The target is RNA polymerase subunit sigma-24 from Planctomycetota, one of the sigma factors that direct bacterial RNA polymerase to promoters.

Target sequence: MQPDGNSAAKFEYSALVRSLGPGLTLLARQWCDAPEDVVQEAFLKLFHQTPFPENPRAWLFKVVRRDALNASRAQSRRKKREQISRGERVNWFCDSIEESLDGELVTRALKSQPGPIREILVLRLWNELSFDEIAELAGISPRTASRRYQSGLQAIRSQLNIKLEEFTRG

Starting minibinder, 74 residues: MKLSEETKKELEKEFKELKKEYEKEAEEKGEEPDLDDLIDFIMRKLIEKGIIDEKNPEQNMAVRFYAIFFFLSQ

Modelled complex:
């Protein structure tokens, strides 16, 4: 087997899965119920991409966001037709995080934000994207991305401080 | 794996020391301190110190989550 672009992509692929998988899964979770499937499919698409993207990280975020939004619309249509309710506990993070008081409070605060705001918070805080990168990904200006980020951060701080005061008063 | 209360207290000591280091470096560079940059700085330093393992995604997510909670609740 000759060393070629696919061999280099396979080595980089393993490193990308380890480093980006959890953050990409968290992003997909903001939009759809099966984020792991979306992320796994995105890595498969990257593996077979010809030519291999010059910036595989940016490519992955774009594909995962697009496919999670598409999956969200498909899920909405299916739920309307079937009206299937699964008493789901939707874990955005791992069980150990969300079972703690700290994890529950932050997760609940994030869930209270509108989707576009939640997405920006996740992209900035857990995925380390710059506002320029977020702007390109979400199709907004960097100033709008920064404004939405600050607004969402303020709202989360307010919710956390209120909840902490309730515990200290009780 | 859950973070124990003892581990959280140890992490909080690291968070406070690393925040001071971050703010000093930001001032030396003429940069404004920022929560997202602080969290990234902290995670990088904890990996460098061997306190967390870069290849343990559950641990990394838990520690990053706790750092975010800690500084948002200040």
């Amino acid at each position: 087997m000759q060393p070629d672009g696919n061999s280099a992509a396979k080595f980089e692929y393993s490193a990308l899965v380890r480093s980006l998988g959890p953050g990409l899964t968290l992003l997909a979770r903001q939009w759809c119920d099966a984020p792991e499937d979306v992320v796994q499919e995105a890595f498969l698409k990257l593996f077979h991409q010809t030519p291999f993207p010059e910036n595989p990280r940016a490519w992955l975020f774009k594909v995962v966001r697009r496919d999670a939004l598409n999956a969200s619309r498909a899920q909405s249509r299916r739920k309307k037709r079937e009206q299937i309710s699964r008493g789901e506990r939707v874990n955005w993070f791992c069980d150990s995080i969300e079972e703690s008081l700290d994890g529950e409070l932050v997760t609940r605060a994030l869930k209270s934000q509108p989707g576009p705001i939640r997405e920006i918070l996740v992209l900035r805080l857990w995925n380390e994207l710059s506002f320029d990168e977020i702007a390109e990904l979400a199709g907004i200006s960097p100033r709008t991305a920064s404004r939405r980020y600050q607004s969402g951060l303020q709202a989360i701080r307010s919710q956390l401080n209120i909840k902490l005061e309730e515990f200290t008063r009780g | 794996m859950k973070l124990s209360e003892e581990t959280k207290k140890e992490l909080e000591k690291e968070f406070k020391e690393l925040k001071k280091e971050y703010e000093k470096e930001a001032e030396e560079k003429g940069e404004e301190p920022d929560l997202d940059d602080l969290i990234d700085f902290i995670m990088r330093k904890l990996i460098e110190k061997g306190i967390i393992d870069e290849k343990n995604p559950e641990q990394n997510m838990a520690v990053r989550f706790y750092a975010i909670f800690f500084f948002l609740s200040q």

The site on the target combines nonpolar side chains, including Phe93, Ile97, Val106, Leu125, Trp126 and Leu153, with charged ones such as Asp102, Arg124 and Glu128. The binder meets it mainly through its second and third helices. All structures and binding outcomes here are computed and would need checking by experiment. Each design is built from and compared with the running best, initially the starting minibinder.

What happens on changing leucine 35 to threonine and tyrosine 66 to lysine?

The design is a far poorer predicted binder. Leu35, in the second helix, had rested against target Leu125 and Leu153, and Tyr66, in the third, against target Asp102. Lost nonpolar surface may matter, but the variant cannot be placed reliably, and the two effects cannot be separated.

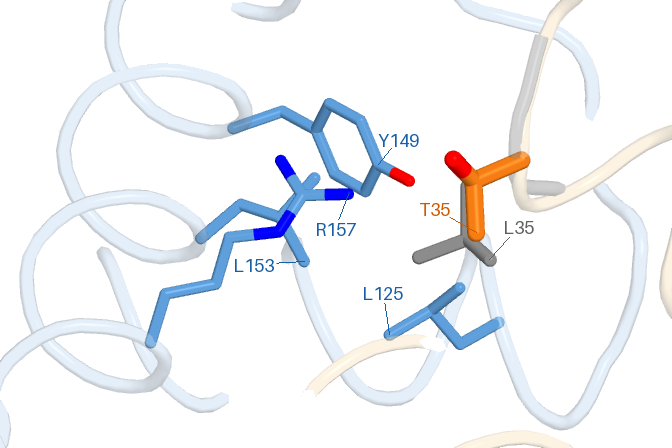
Leucine 35 to threonine is overlaid on the earlier pose, with the old side chain gray, the new one orange, and target Leu125, Tyr149, Leu153 and Arg157 blue. The close-ups each come from a single predicted structure, whose polar contacts are dashed; the text follows the consensus of the predictions, so the two can differ.

How does tyrosine 66 to glycine fare alone?

It gives a poorer predicted binder, with no dependable pose. Glycine removes the ring that touched target Asp102 and tends to loosen helices, and either could contribute.

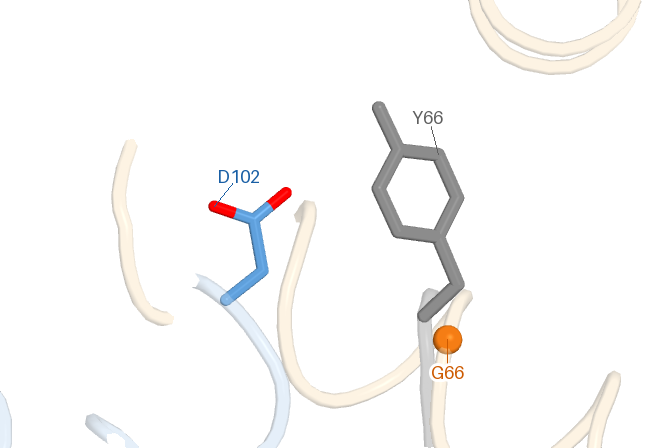
Tyrosine 66 to glycine is shown beside target Asp102.

What about methionine 61 to phenylalanine with phenylalanine 65 to isoleucine?

This design is a poorer predicted binder. In the third helix, Met61 had touched target Pro22 and Trp126, while Phe65 lay against target Phe93, Ile97, Gly103, Val106 and Trp126. Both replacements stay nonpolar, suggesting a problem of shape, though the new arrangement is uncertain.

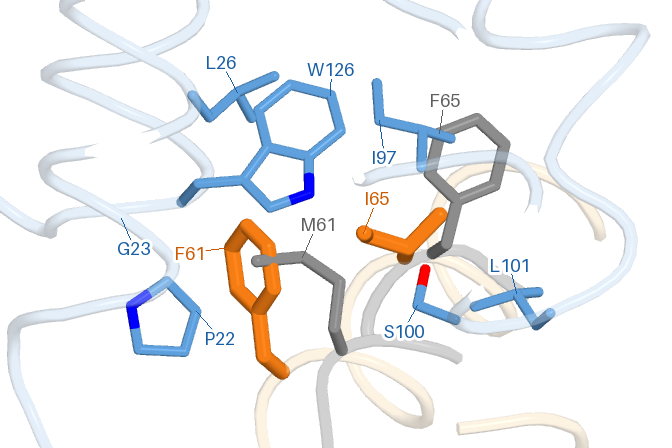
Methionine 61 to phenylalanine and phenylalanine 65 to isoleucine appear with target Pro22, Ile97 and Trp126.

What does isoleucine 68 to methionine do?

A far poorer predicted binder results, without a trustworthy pose. Ile68 had joined the third helix to target Leu125 and Trp126. Its compact, branched shape may fit there better than a flexible methionine.

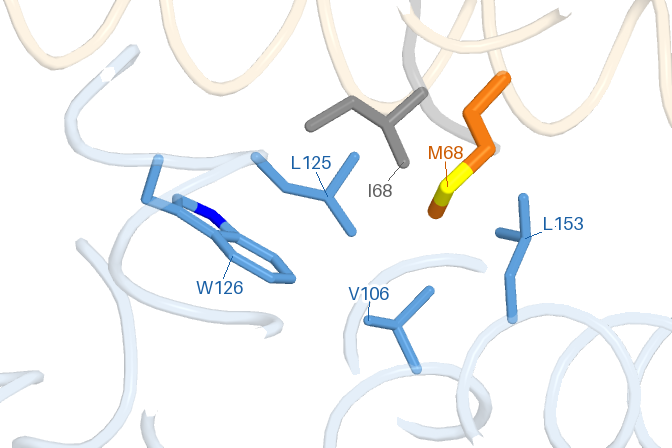
Isoleucine 68 to methionine is shown among target Val106, Leu125, Trp126 and Leu153.

And phenylalanine 65 to aspartate?

The design is a far better predicted binder and becomes the running best. Of the ring's former partners, Asp65 still rests on target Phe93 and now hydrogen-bonds to Trp126, as well as to the Cys94 backbone. Satisfying polar groups within this greasy patch plausibly explains the gain.

The pose also shifts, adding hydrogen bonds from the binder's Leu3 backbone, Asp34 and Asp36 backbone to target Ser96, Gln150 and Tyr149, respectively. Binder Lys8 and Tyr66 both let go of target Asp102.

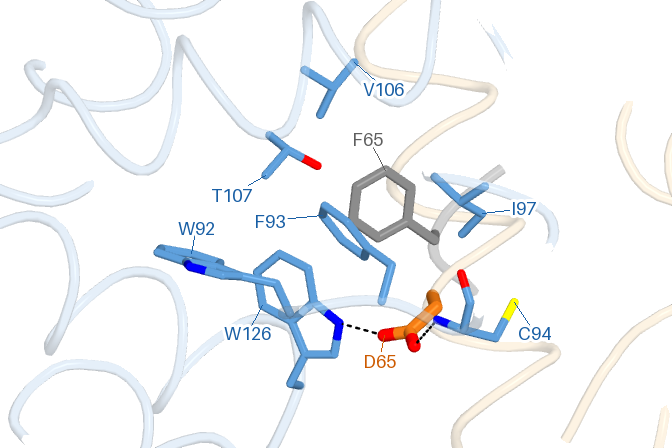
Phenylalanine 65 to aspartate is shown with target Phe93, Cys94 and Trp126.

What follows from aspartate 37 to serine with arginine 64 to serine?

Together they make a far poorer predicted binder whose placement is unresolved. Asp37, in the second helix, had formed a salt bridge with target Arg124. Arg64, in the third, had paired with target Glu128, leaned on Trp126 and hydrogen-bonded to the Leu125 backbone. Short, neutral serines cannot supply those salt bridges, though which loss matters more is unknown.

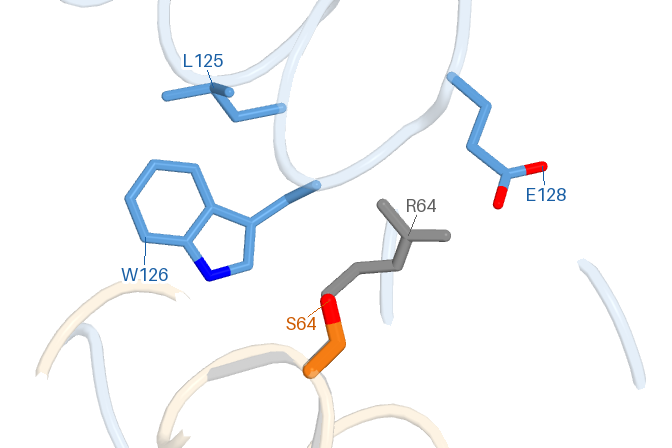
Arginine 64 to serine is overlaid on the earlier pose near target Leu125, Trp126 and Glu128.

How does lysine 2 to arginine compare?

It is a far poorer predicted binder. Lys2, in the binder's opening loop, only grazed target Ser96 and Glu99, whereas arginine rests on the first and forms a salt bridge with the second. Binder Asp36 gains a hydrogen bond to target Tyr149, and Asp34 loses its bond to target Gln150. These contacts do not explain so large a drop.

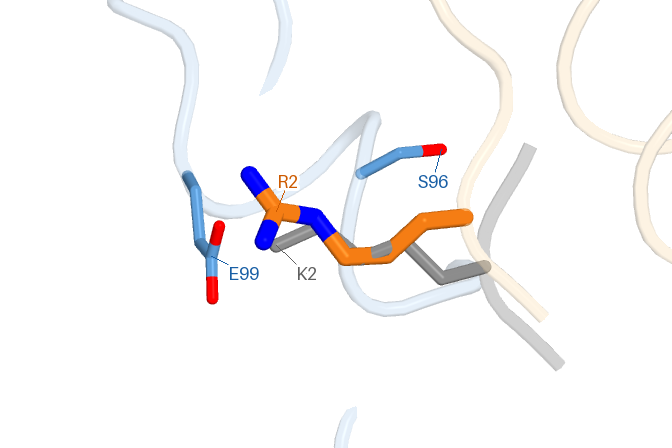
Lysine 2 to arginine appears beside target Ser96 and Glu99.

What comes of aspartate 65 to leucine with leucine 72 to methionine?

The pair yields a far poorer predicted binder with no reliable pose. Leucine cannot make Asp65's hydrogen bonds to target Cys94 and Trp126, a likely cost. Methionine may also disturb the third helix where Leu72 met target Val106 and Ile156.

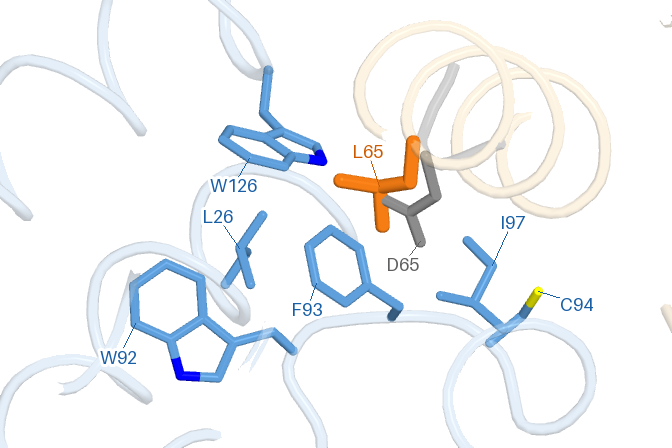
Aspartate 65 to leucine is overlaid on the earlier pose with target Phe93, Cys94 and Trp126.

What about leucine 35 to phenylalanine with tyrosine 66 to glutamate?

This is a far poorer predicted binder, and where it sits is unclear. A ring may be too bulky for Leu35's place against target Leu125 and Leu153, while glutamate puts a charge where Tyr66 touched nonpolar target Ile97. Either could be responsible.

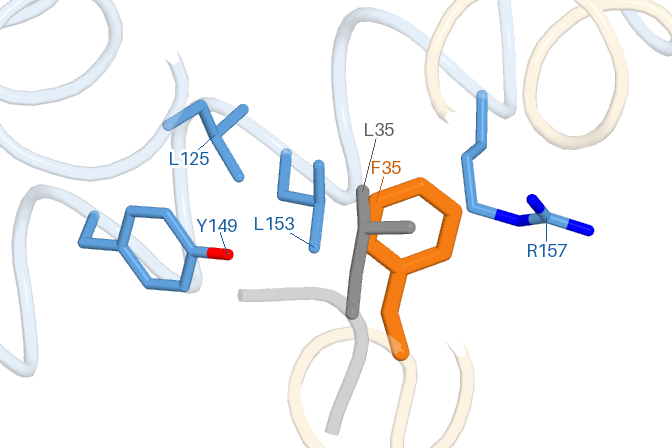
Leucine 35 to phenylalanine is shown among target Leu125, Tyr149, Leu153 and Arg157.

How do lysine 8 to serine and aspartate 40 to alanine fare?

They make a better predicted binder, and both are carried forward. In the first helix, Ser8 gives up lysine's hydrogen bond to the target's Ser96 backbone. In the second, Asp40 had paired with target Arg124 but sat near the like charge of Glu128, which alanine merely brushes. Binder Phe69 also gains contact with target Leu110. Relief of repulsion may outweigh the lost bonds, though neither replacement is tested alone.

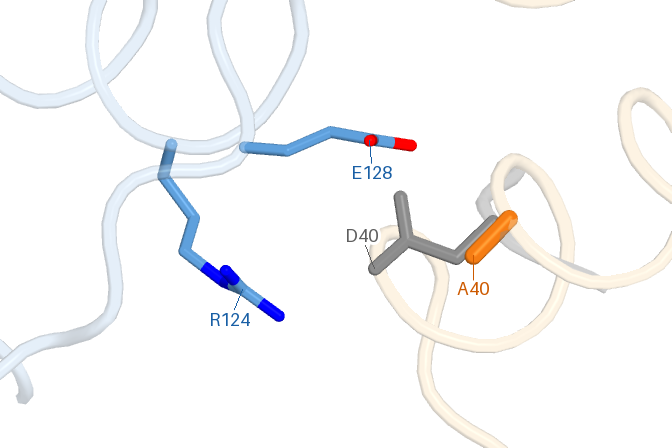
Aspartate 40 to alanine appears with target Arg124 and Glu128.

What is the effect of aspartate 65 to phenylalanine with serine 73 to threonine?

The outcome is a far poorer predicted binder. The restored ring touches target Phe93, Val106 and Trp126 but lacks aspartate's hydrogen bonds. Near the end of the third helix, Ser73 had skimmed target Asp102 and Val106, whereas Thr73 meets Leu160 and Leu164. Links to target Glu99, Tyr149 and Leu110 are lost elsewhere. The earlier single replacement at binder position 65 points to losing aspartate as the likelier cause.

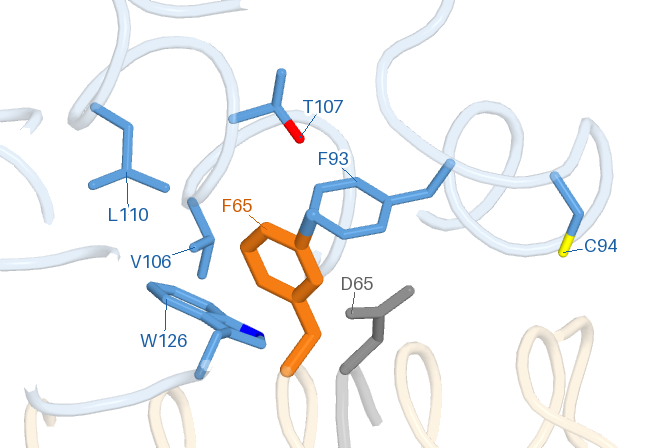
Aspartate 65 to phenylalanine is shown with target Phe93, Cys94, Val106 and Trp126.

What if serine 73 to threonine accompanies aspartate 36 to glycine?

This design is a better predicted binder and takes over as the running best. Gly36, at the start of the second helix, loses aspartate's salt bridge to target Arg124 but keeps the backbone hydrogen bond to Tyr149. Binder Asp34 now engages both of those target residues, perhaps because glycine leaves it room. Thr73 settles against target Asp102, and binder Phe69 leaves target Leu110. Neither replacement can be credited alone.

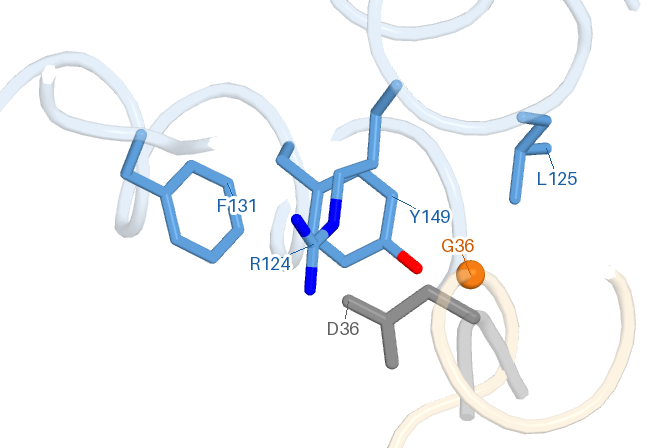
Aspartate 36 to glycine appears with target Arg124, Leu125, Phe131 and Tyr149.

Where do aspartate 65 to lysine and phenylalanine 69 to leucine lead?

They lead to a poorer predicted binder. Lys65 holds no lasting contact in place of aspartate's hydrogen bonds. One helical turn along, Phe69 had covered target Phe93, Ile97, Gly103, Val106 and Trp126, while leucine reaches only Asp102 and Val106. Both losses may count. The opening loop's backbone hydrogen bonds, from Met1 to target Asp95 and Leu3 to target Ser96, also disappear.

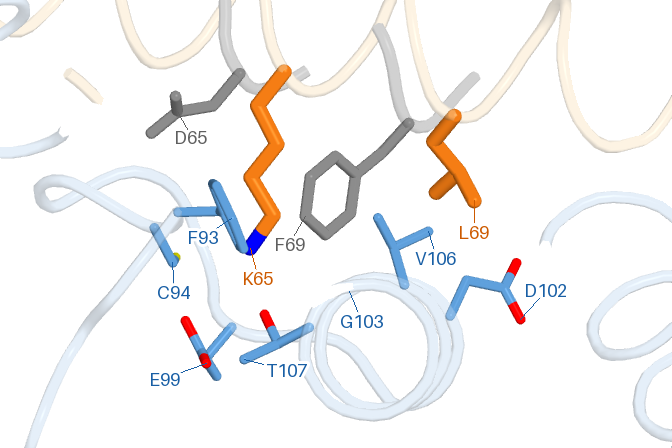
Aspartate 65 to lysine and phenylalanine 69 to leucine are shown with target Phe93, Cys94, Asp102 and Val106.

How about alanine 62 to arginine with phenylalanine 71 to threonine?

The result is a poorer predicted binder. In the third helix, Arg62 touches target Cys94 as alanine did, and the Thr71 backbone hydrogen-bonds to target Arg157, which phenylalanine scarcely reached. Binder Tyr66 gains contacts, but Leu35 trades target Leu125 for Arg157 and the opening loop loses its backbone bonds, which may outweigh the gains.

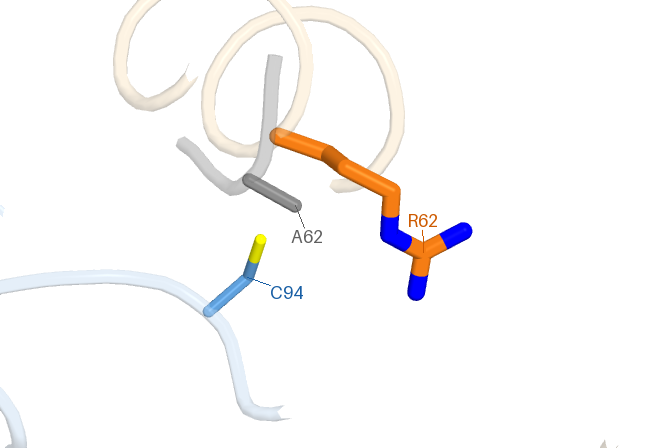
Alanine 62 to arginine appears beside target Cys94.

And alanine 62 to aspartate alone?

It too is a poorer predicted binder. Aspartate makes only glancing contact with target Cys94, where alanine sat closely. Binder Phe69 exchanges target Trp126 for Asp102, Ile68 gains target Phe93, and the opening loop's backbone bonds go again. A small, neutral residue may suit this spot better than either charge.

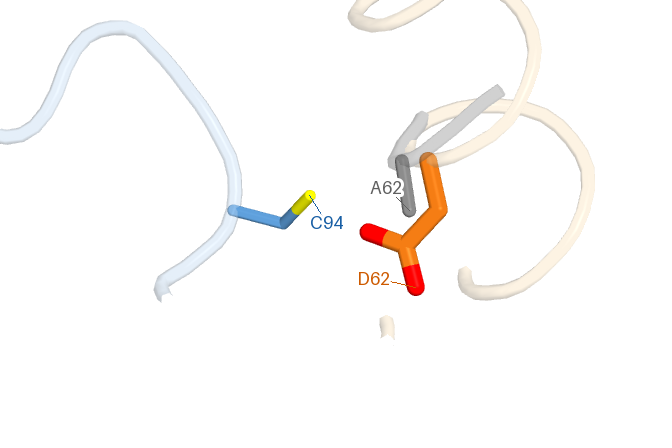
Alanine 62 to aspartate is shown beside target Cys94.

What does arginine 64 to tyrosine do?

It produces a far poorer predicted binder. Tyrosine keeps the hydrogen bond to the target's Leu125 backbone and the contact with Trp126, but offers Glu128 a hydrogen bond in place of a salt bridge. The opening loop also loses its links to target Asp95, Ser96 and Glu99. The positive charge probably matters here.

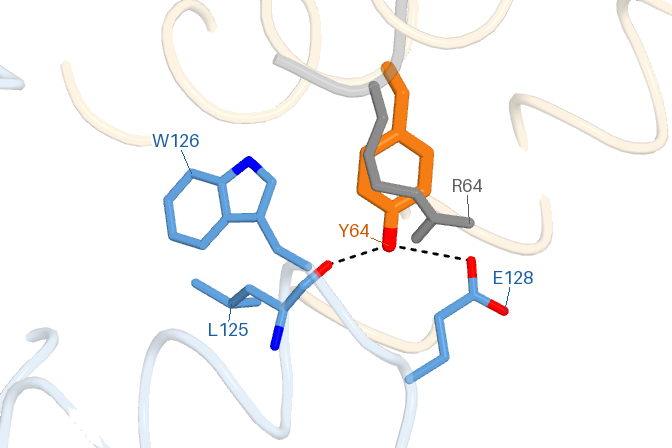
Arginine 64 to tyrosine appears with target Leu125, Trp126 and Glu128.

Which design comes out best overall?

It combines lysine 8 to serine, aspartate 36 to glycine, aspartate 40 to alanine, phenylalanine 65 to aspartate and serine 73 to threonine. It is a far better predicted binder than the start, with a confidently modelled interface.

Its sequence: MKLSEETSKELEKEFKELKKEYEKEAEEKGEEPDLGDLIAFIMRKLIEKGIIDEKNPEQNMAVRDYAIFFFLTQ

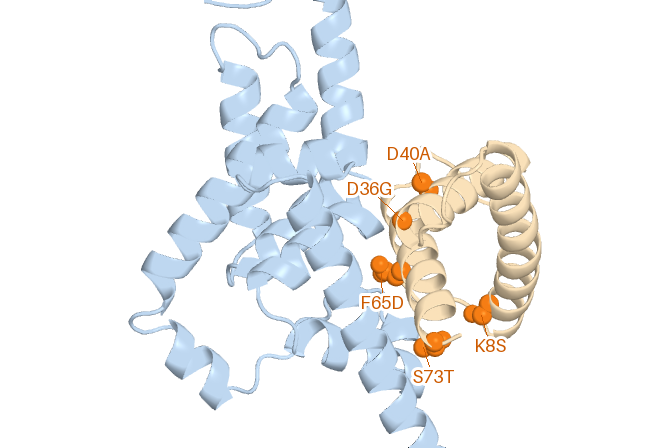
The whole complex shows the target in pale blue and the binder in pale orange, with side chains that differ from the start as orange spheres.

What does this target want from a binder?

The predictions most clearly favor aspartate at binder position 65, hydrogen-bonding to target Cys94 and Trp126. Alongside it, they favor Arg64 against target Glu128 and branched Ile68 against target Leu125 and Trp126, with small Ala62 and aromatic Tyr66 nearby. Paired replacements give less direct support for the binder's nonpolar Leu35, Met61, Phe69 and Leu72, for acidic Asp34 and Asp37 facing target Arg124, and for small, neutral residues at 36 and 40.

They argue against a nonpolar or positive residue at binder position 65, a charge at 62, a neutral residue at 64, and probably an acid close to target Glu128. Reshaping the nonpolar contacts fares poorly, as do designs that loosen the opening loop from target Asp95 and Ser96, even when they add contacts elsewhere.